# Designing a minibinder for a CarD-like protein

The target is the CarD-like/TRCF RNAP-interacting domain-containing protein of Amedibacterium intestinale.

Target sequence: MPEVGDIVLYRLVVSEFYGIEKEKKNSFCKIRSLEGDGCEFKVPYENVSIHMRTIPNTNELEELLNSLKEMHLYQITRTAVDKICRPVINSFDMEEWMHLLLSLFADKKRAGREKRKFSQKEAMYYHILMQRFISIFSYVLKKDNMQIEKMLLDKLEAAT

Starting binder sequence: SKKFKKKMKEILELVEKGKYAEAKIEVIDLFLESSDDDENLYYAKILFYLLNGDYEKAKKFIKEIIE

This is the structural model for those sequences.
Amino acid sequence: MPEVGDIVLYRLVVSEFYGIEKEKKNSFCKIRSLEGDGCEFKVPYENVSIHMRTIPNTNELEELLNSLKEMHLYQITRTAVDKICRPVINSFDMEEWMHLLLSLFADKKRAGREKRKFSQKEAMYYHILMQRFISIFSYVLKKDNMQIEKMLLDKLEAAT
Amino acid sequence: SKKFKKKMKEILELVEKGKYAEAKIEVIDLFLESSDDDENLYYAKILFYLLNGDYEKAKKFIKEIIE
Repeated sequence: MPEVGDIVLYRLVVSEFYGIEKEKKNSFCKIRSLEGDGCEFKVPYENVSIHMRTIPNTNELEELLNSLKEMHLYQITRTAVDKICRPVINSFDMEEWMHLLLSLFADKKRAGREKRKFSQKEAMYYHILMQRFISIFSYVLKKDNMQIEKMLLDKLEAAT
Repeated sequence: SKKFKKKMKEILELVEKGKYAEAKIEVIDLFLESSDDDENLYYAKILFYLLNGDYEKAKKFIKEIIE
């Protein structure tokens, strides 16, 4: 349950849940983007957990990375790309995100070995997930995006 | 491509207001609504990385268009 003071993912933007505002009978969460643009959002308090999730801590991120070696890669056929990827992209399940990212990474490597194109759709799903993790890890670990991207790529390579 | 133009107008308005995080969200929506053969995917990729400040990847995708 997100609480005031938490760092959250709101619509996949790393943000600060900084207050609650009451308007008549309704309460709203006050959210501020931490991505440097100053965007602010007002989100209904009643169902807060369906709109955002609290950012994991360092230990949770380490556990997520350690789980890579136990993940069973699934194959993503070109005709099933949207069917498989769209529900994952639209969820708040970081284990599902990481599982999909690993599977896409493996398929990207396989496509290179087979001299076939990694489709534009597959590539974009990969880029979205990679950028999401870069943002989350960079914030939590206090490292720049290039350092995080290198770390993530190394972990993905080791697990495939 | 009326849906594409509507989305691009929304993205432009957000960028003009300096709301780059929100614009990035709309670019992801643009991608999710596009088919695999849609030229909109080229624009979505480029915009996505520009809004993330990754100009090297944005340049790479632009070069892929002009070959």

The structures and binding effects described here, however plausible, are computed predictions and have not been measured.

## Along the binder's second helix

What happens when the starting binder, our first baseline, takes Lys24Arg and Leu32Tyr in helix 2?

Prediction: Binding is greatly reduced, and no reliable complex emerges. In the baseline, Lys24 forms a salt bridge with target Glu35, while Leu32 touches target Tyr125 and hydrogen-bonds through its backbone to Arg86. Both replacements are bulkier and may fit poorly, but neither can be blamed individually.

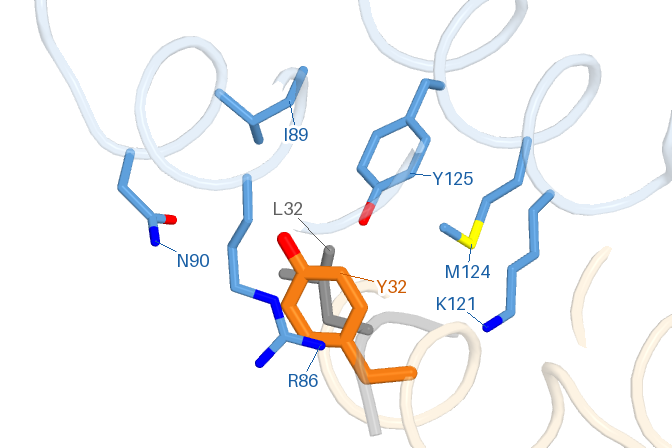
Leu32Tyr near target Arg86 and Tyr125, with the old side chain gray, the new one orange and target residues blue. Each close-up shows one of several predicted models, with close polar atoms joined by dashes; the text follows the consensus of the predictions, so the two can differ.

What does Ala21Ser do near the start of helix 2?

Prediction: The swap is expected to enhance affinity and becomes part of the baseline. Like alanine, serine nestles against target Val13 and Cys39 and makes a backbone hydrogen bond to Asp37. Its hydroxyl adds bonds to target Ser33 and Asp37, probably supplying a useful polar attachment with little extra bulk.

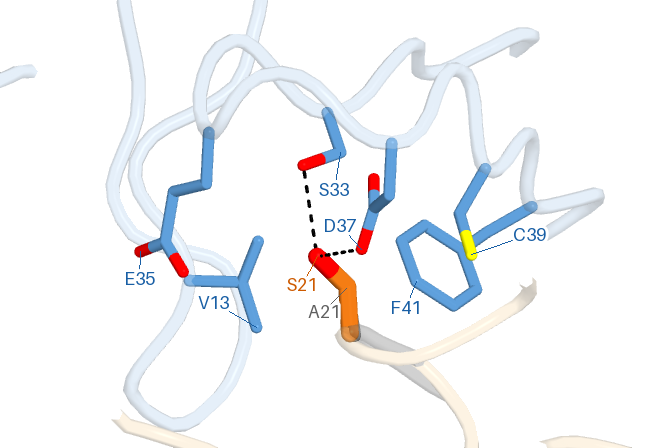
Ala21Ser among target Val13, Ser33, Asp37 and Cys39.

How does Ser21Gly fare at the same position?

Prediction: This design scores far below the baseline, with no dependable binding arrangement. Glycine removes the side chain that meets target Val13, Cys39, Ser33 and Asp37, and its flexibility may also weaken the helix. Ser21 stays.

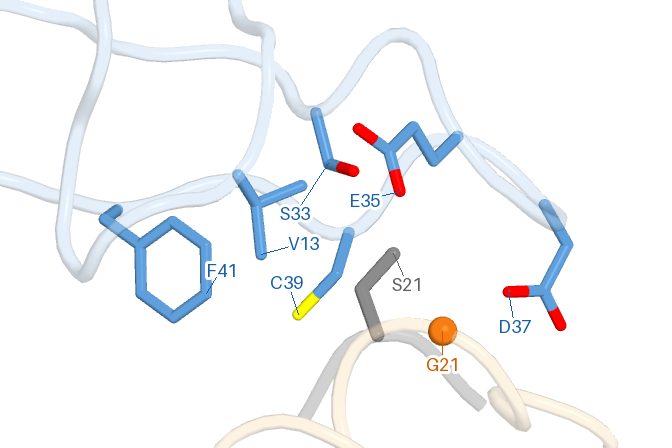
Ser21Gly beside target Val13, Ser33, Asp37 and Cys39.

What follows from Glu22Leu and Ile25Val, a turn apart on this helix?

Prediction: Binding is essentially unchanged, and the baseline stands. Leu22 keeps glutamate's contact with target Phe41 and adds Cys39. Ile25 reaches target Tyr10, Arg11, Val13 and Phe41, whereas the shorter valine retains only Arg11. A gain and a loss may be cancelling.

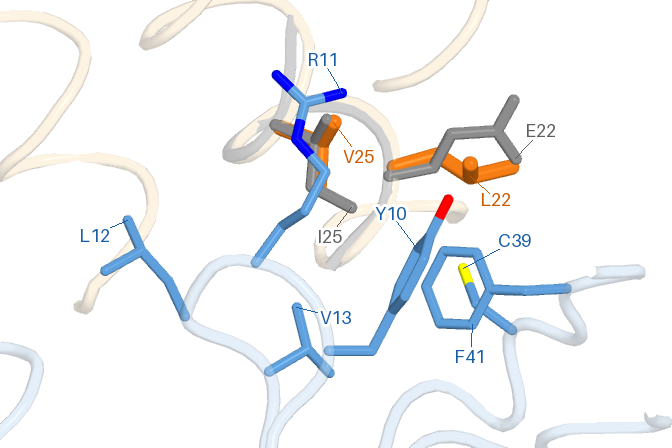
Ile25Val and Glu22Leu with target Tyr10, Arg11, Val13, Cys39 and Phe41.

## Around the target's helical face

What comes of Lys3Tyr in helix 1 together with Tyr49Lys in helix 3?

Prediction: The pair strongly stabilizes the modelled complex, and both swaps enter the baseline. Neither residue at position 3 holds a steady target contact. Lys49 still lies against target His127 but lacks tyrosine's hydrogen bond to it. The backbone bond to target Lys121 passes from binder Phe31 and Ser34 to Ser35, and binder Lys57 loses its salt bridge with target Glu149. These contacts do not explain the gain or reveal which swap causes it.

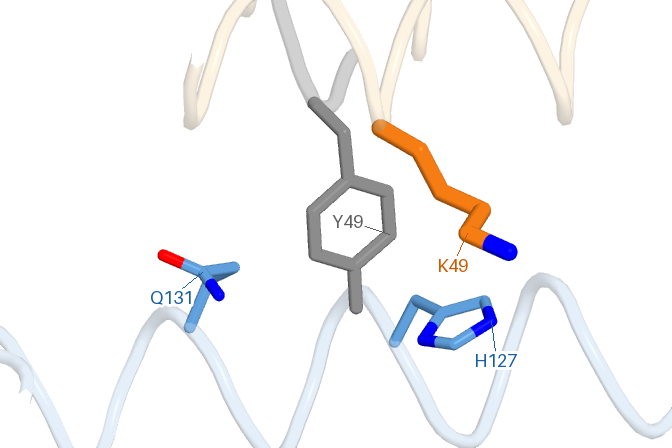
Tyr49Lys next to target His127 and Gln131.

How do Ser21Thr in helix 2 and Phe48Leu in helix 3 act together?

Prediction: This combination is expected to reduce affinity sharply and is dropped. Thr21 preserves serine's contacts and also reaches target Ser33 and Phe41. Phe48 spans target Leu12, Met124, His127, Ile128 and Gln131, but leucine keeps only Met124 and His127. Losing the broad aromatic ring is a plausible cause, although threonine's extra methyl group could also matter.

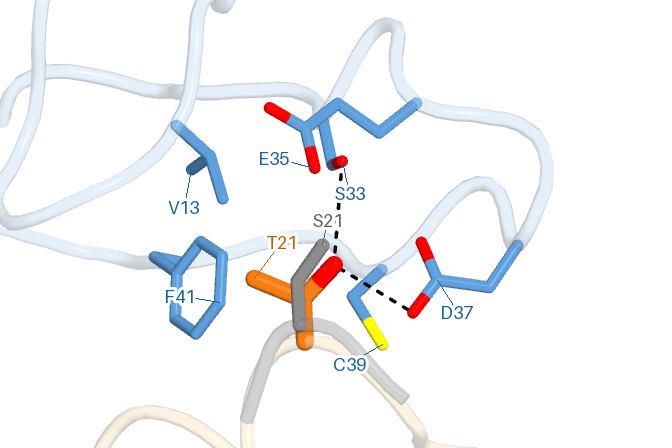
Ser21Thr among target Val13, Ser33, Asp37, Cys39 and Phe41.

What is the effect of Phe31Trp in helix 2 with Lys45Tyr in helix 3?

Prediction: The design falls far below the baseline, so neither swap stays. Phe31 rests among target Lys121, Met124, Tyr125 and Ile128. With tryptophan, the binder sits differently, and this residue meets Arg86, Ile89 and Tyr125. Tyr45 touches target Met124, giving up lysine's hydrogen bond to Gln120 and contact with Ala123. The bulky rings may force a poorer fit.

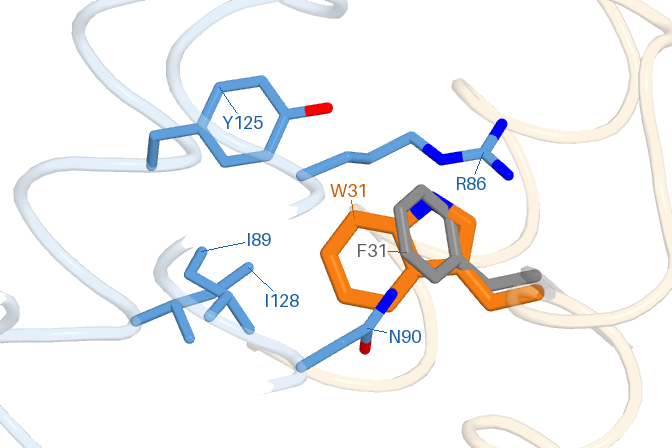
Phe31Trp near target Arg86, Ile89 and Tyr125, with the old binder overlaid on the new pose.

What about Asp38Glu, which lengthens a side chain early in helix 3?

Prediction: It is predicted to be highly damaging, and Asp38 remains. Neither acid makes a steady target contact. Elsewhere, binder Tyr20, Phe31 and Leu32 lose contacts with target Asp37, Lys121 and Arg86, respectively, while others form, including a salt bridge from binder Asp37 to target Lys121. Aspartate often stabilizes the beginning of a helix, so the cause may lie in the binder's own shape.

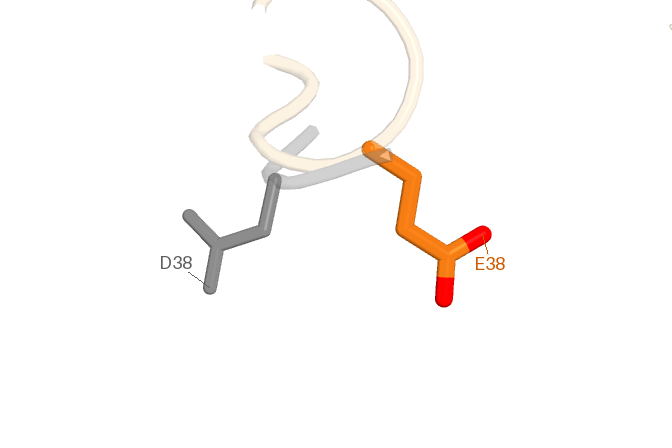
Asp38Glu, with the old binder overlaid on the new pose and no target residue close enough to draw.

How does the complex respond to Phe31Ile in helix 2?

Prediction: The modelled complex is greatly destabilized, so Phe31 is retained. Of the ring's target neighbors, Lys121, Met124, Tyr125 and Ile128, isoleucine lies against only Met124, though its backbone bonds to Lys121. Binder Lys45 also loses its hydrogen bond to target Gln120. Being hydrophobic seems insufficient here: the patch appears to suit phenylalanine's size and flat shape.

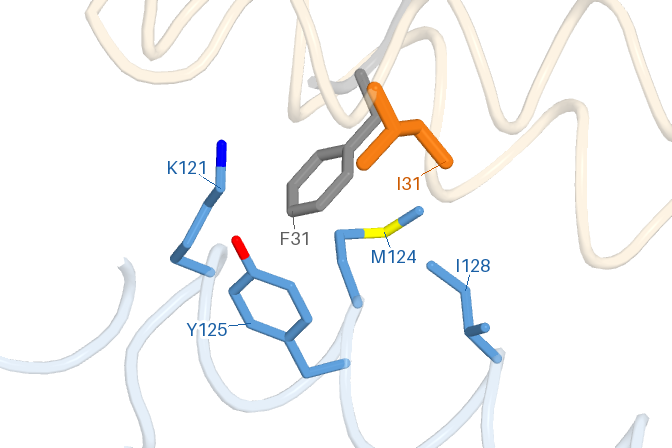
Phe31Ile facing target Lys121, Met124, Tyr125 and Ile128.

## Around the target's Asp37 loop

Where do Ser21Lys in helix 2 and Leu41Met in helix 3 leave the design?

Prediction: It scores far below the baseline and is set aside, with no trustworthy placement on the target. Lysine might seem a natural partner for target Asp37, but its long chain probably overfills serine's site. Leu41 touches target Lys121 in the baseline, and a contribution from its replacement cannot be excluded.

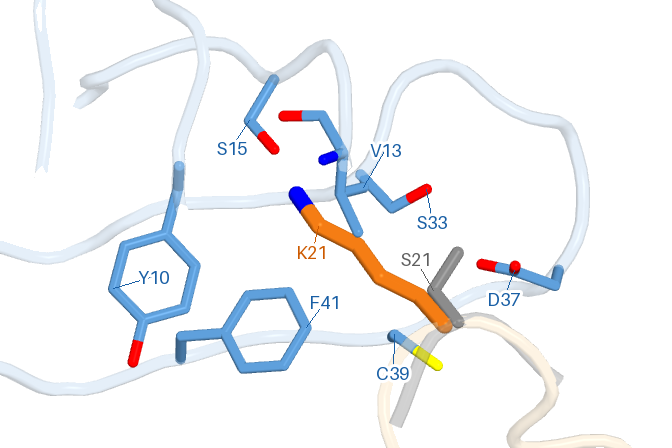
Ser21Lys overlaid on the earlier design's pose, near target Val13, Ser33, Asp37 and Cys39.

What changes with Tyr20Arg in helix 2 and Tyr42Phe in helix 3?

Prediction: The swaps are tolerated, scoring about level with the baseline, and are not adopted. Arg20 touches target Asp37 as tyrosine does, with no salt bridge despite their opposite charges. Phe42 maintains contact with target Gln120, suggesting that the hydroxyl is dispensable. Binder Lys19 gains a bond to the backbone of target Gly38, without evident overall benefit.

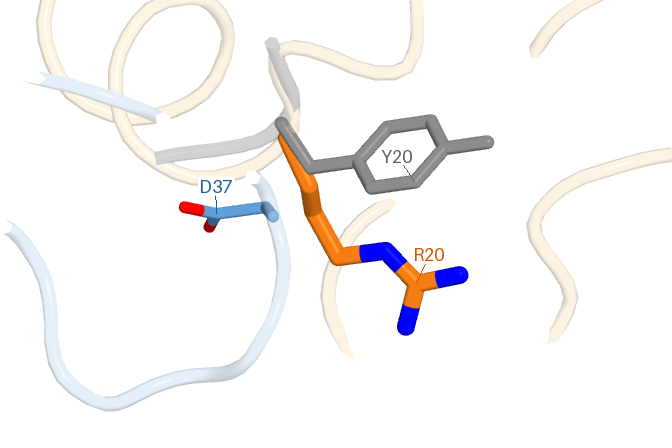
Tyr20Arg alongside target Asp37.

What does Ser21Leu do on its own?

Prediction: Binding is much reduced, and serine keeps its place. Leucine still touches target Val13 and Cys39, but all hydrogen bonding from this position to Asp37 disappears. Binder Lys19, Tyr20 and Ile25 lose contacts too. Alanine serves here without a hydroxyl, so leucine's bulk probably adds to the harm by pushing the helix away.

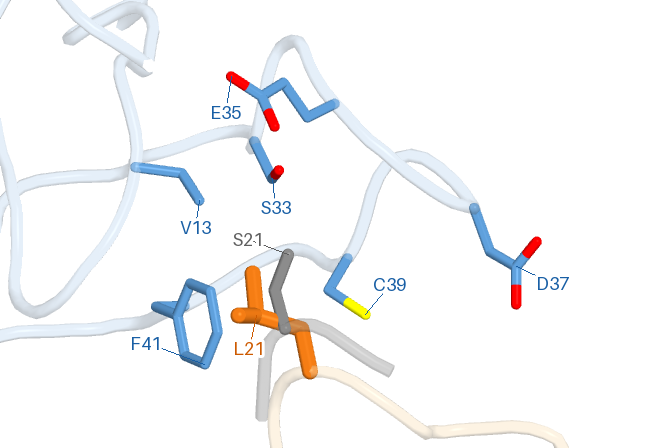
Ser21Leu among target Val13, Asp37 and Cys39.

How does Lys19Met, in the loop before helix 2, combine with Glu22Asn?

Prediction: The pair is expected to reduce affinity and is not kept. Lys19 lies against target Cys39, whereas methionine only brushes Cys39 and Asp37. Asn22, like glutamate in this baseline, scarcely reaches target Cys39 and Phe41. Losing a positive charge near the acidic loop may contribute, though the swaps are not separated.

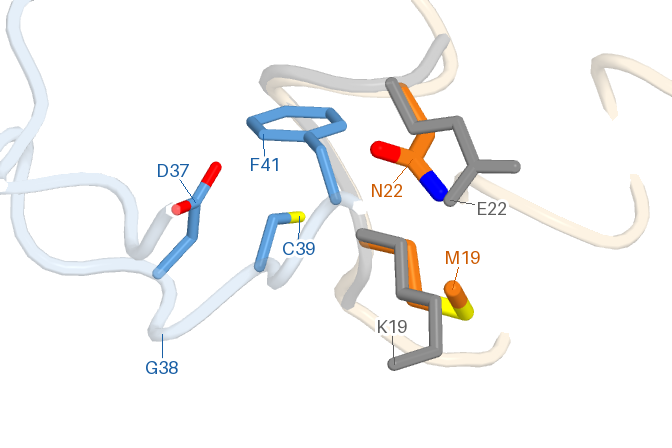
Lys19Met and Glu22Asn near target Asp37, Gly38, Cys39 and Phe41.

What results from Glu22Lys with Ser35Gly, in the loop after helix 2?

Prediction: Binding is improved, and both swaps join the baseline. Where glutamate makes only glancing contact, Lys22 lies along target Cys39 and Phe41 and hydrogen-bonds to the backbone of Glu40. Binder Lys19 gains a bond to the backbone of target Gly38, and Gly35 preserves serine's backbone bond to target Lys121. Lysine's reach and charge plausibly suit this acidic region, but glycine may also help by easing the binder's turn.

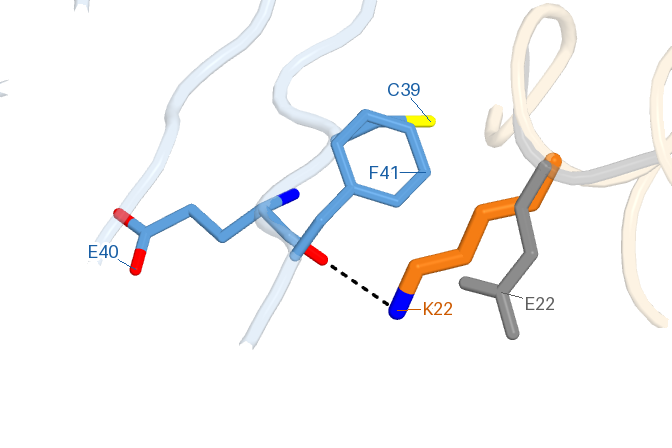
Glu22Lys beside target Cys39, Glu40 and Phe41.

## Helix 3 and the middle of helix 2

How does Asp38Glu behave now that Lys22 and Gly35 are present?

Prediction: It is again strongly damaging and is rejected. Position 38 still has no steady target partner. Binder Tyr20 and Phe31 again lose contact with target Asp37 and Lys121, and Lys19 loses its bond to target Gly38, although new contacts appear elsewhere. The repeat supports an indirect, structural role for aspartate.

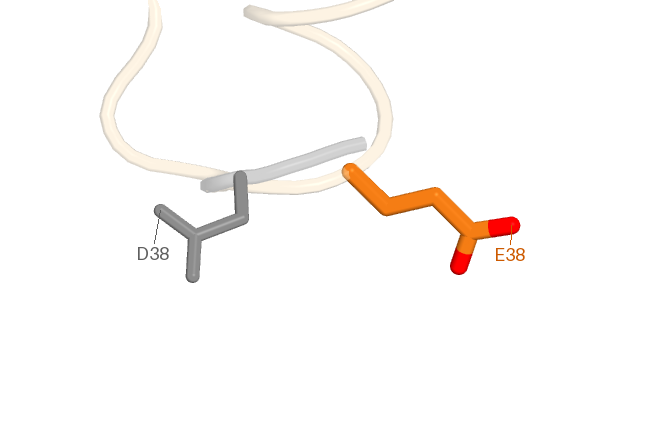
Asp38Glu, with the earlier binder superimposed on the new pose and no target residue within drawing range.

What happens with Ile28Val in helix 2 and Lys45Leu in helix 3?

Prediction: This design scores below the baseline, which stays in place. Val28 retains isoleucine's contacts with target Leu12 and Ile128. Leu45 has no lasting target contact, whereas lysine touches and hydrogen-bonds to Gln120. That loss is a likely contributor, though other contacts also rearrange and valine's smaller size may matter.

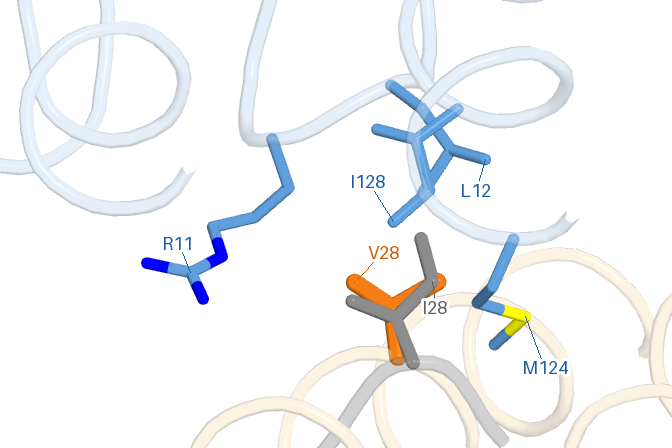
Ile28Val near target Leu12 and Ile128.

## What the target wants from a binder

The best design carries Lys3Tyr, Ala21Ser, Glu22Lys, Ser35Gly and Tyr49Lys. It scores far above the start, with a confidently predicted interface.

Final binder sequence: SKYFKKKMKEILELVEKGKYSKAKIEVIDLFLESGDDDENLYYAKILFKLLNGDYEKAKKFIKEIIE

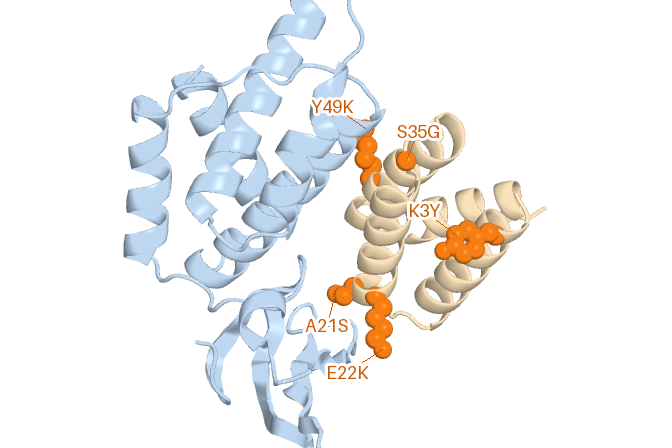
The whole final complex, with the target pale blue, the binder pale orange and side chains that differ from the start as orange spheres.

Near the target's Asp37 loop, the predictions favor a small, hydrogen-bonding serine at binder position 21, flanked by lysines at 19 and 22 that reach the target's backbone. Positions 20 and 42 appear more forgiving.

On the target's helical face, they favor phenylalanines at binder positions 31 and 48, both covering target Met124 and Ile128, with Lys45 bonding to target Gln120. Binder Ile25, Ile28 and Leu32 supply further nonpolar contact. The evidence for Phe31 is direct, while that for Phe48 and Lys45 comes from paired swaps. Tyr3 with Lys49, and Lys22 with Gly35, are likewise supported only as pairs.

The predictions argue against glycine or bulky residues at binder position 21, against trading the aromatic rings at 31 and 48 for smaller aliphatic chains, and against lengthening Asp38, which seems to matter without steadily touching the target.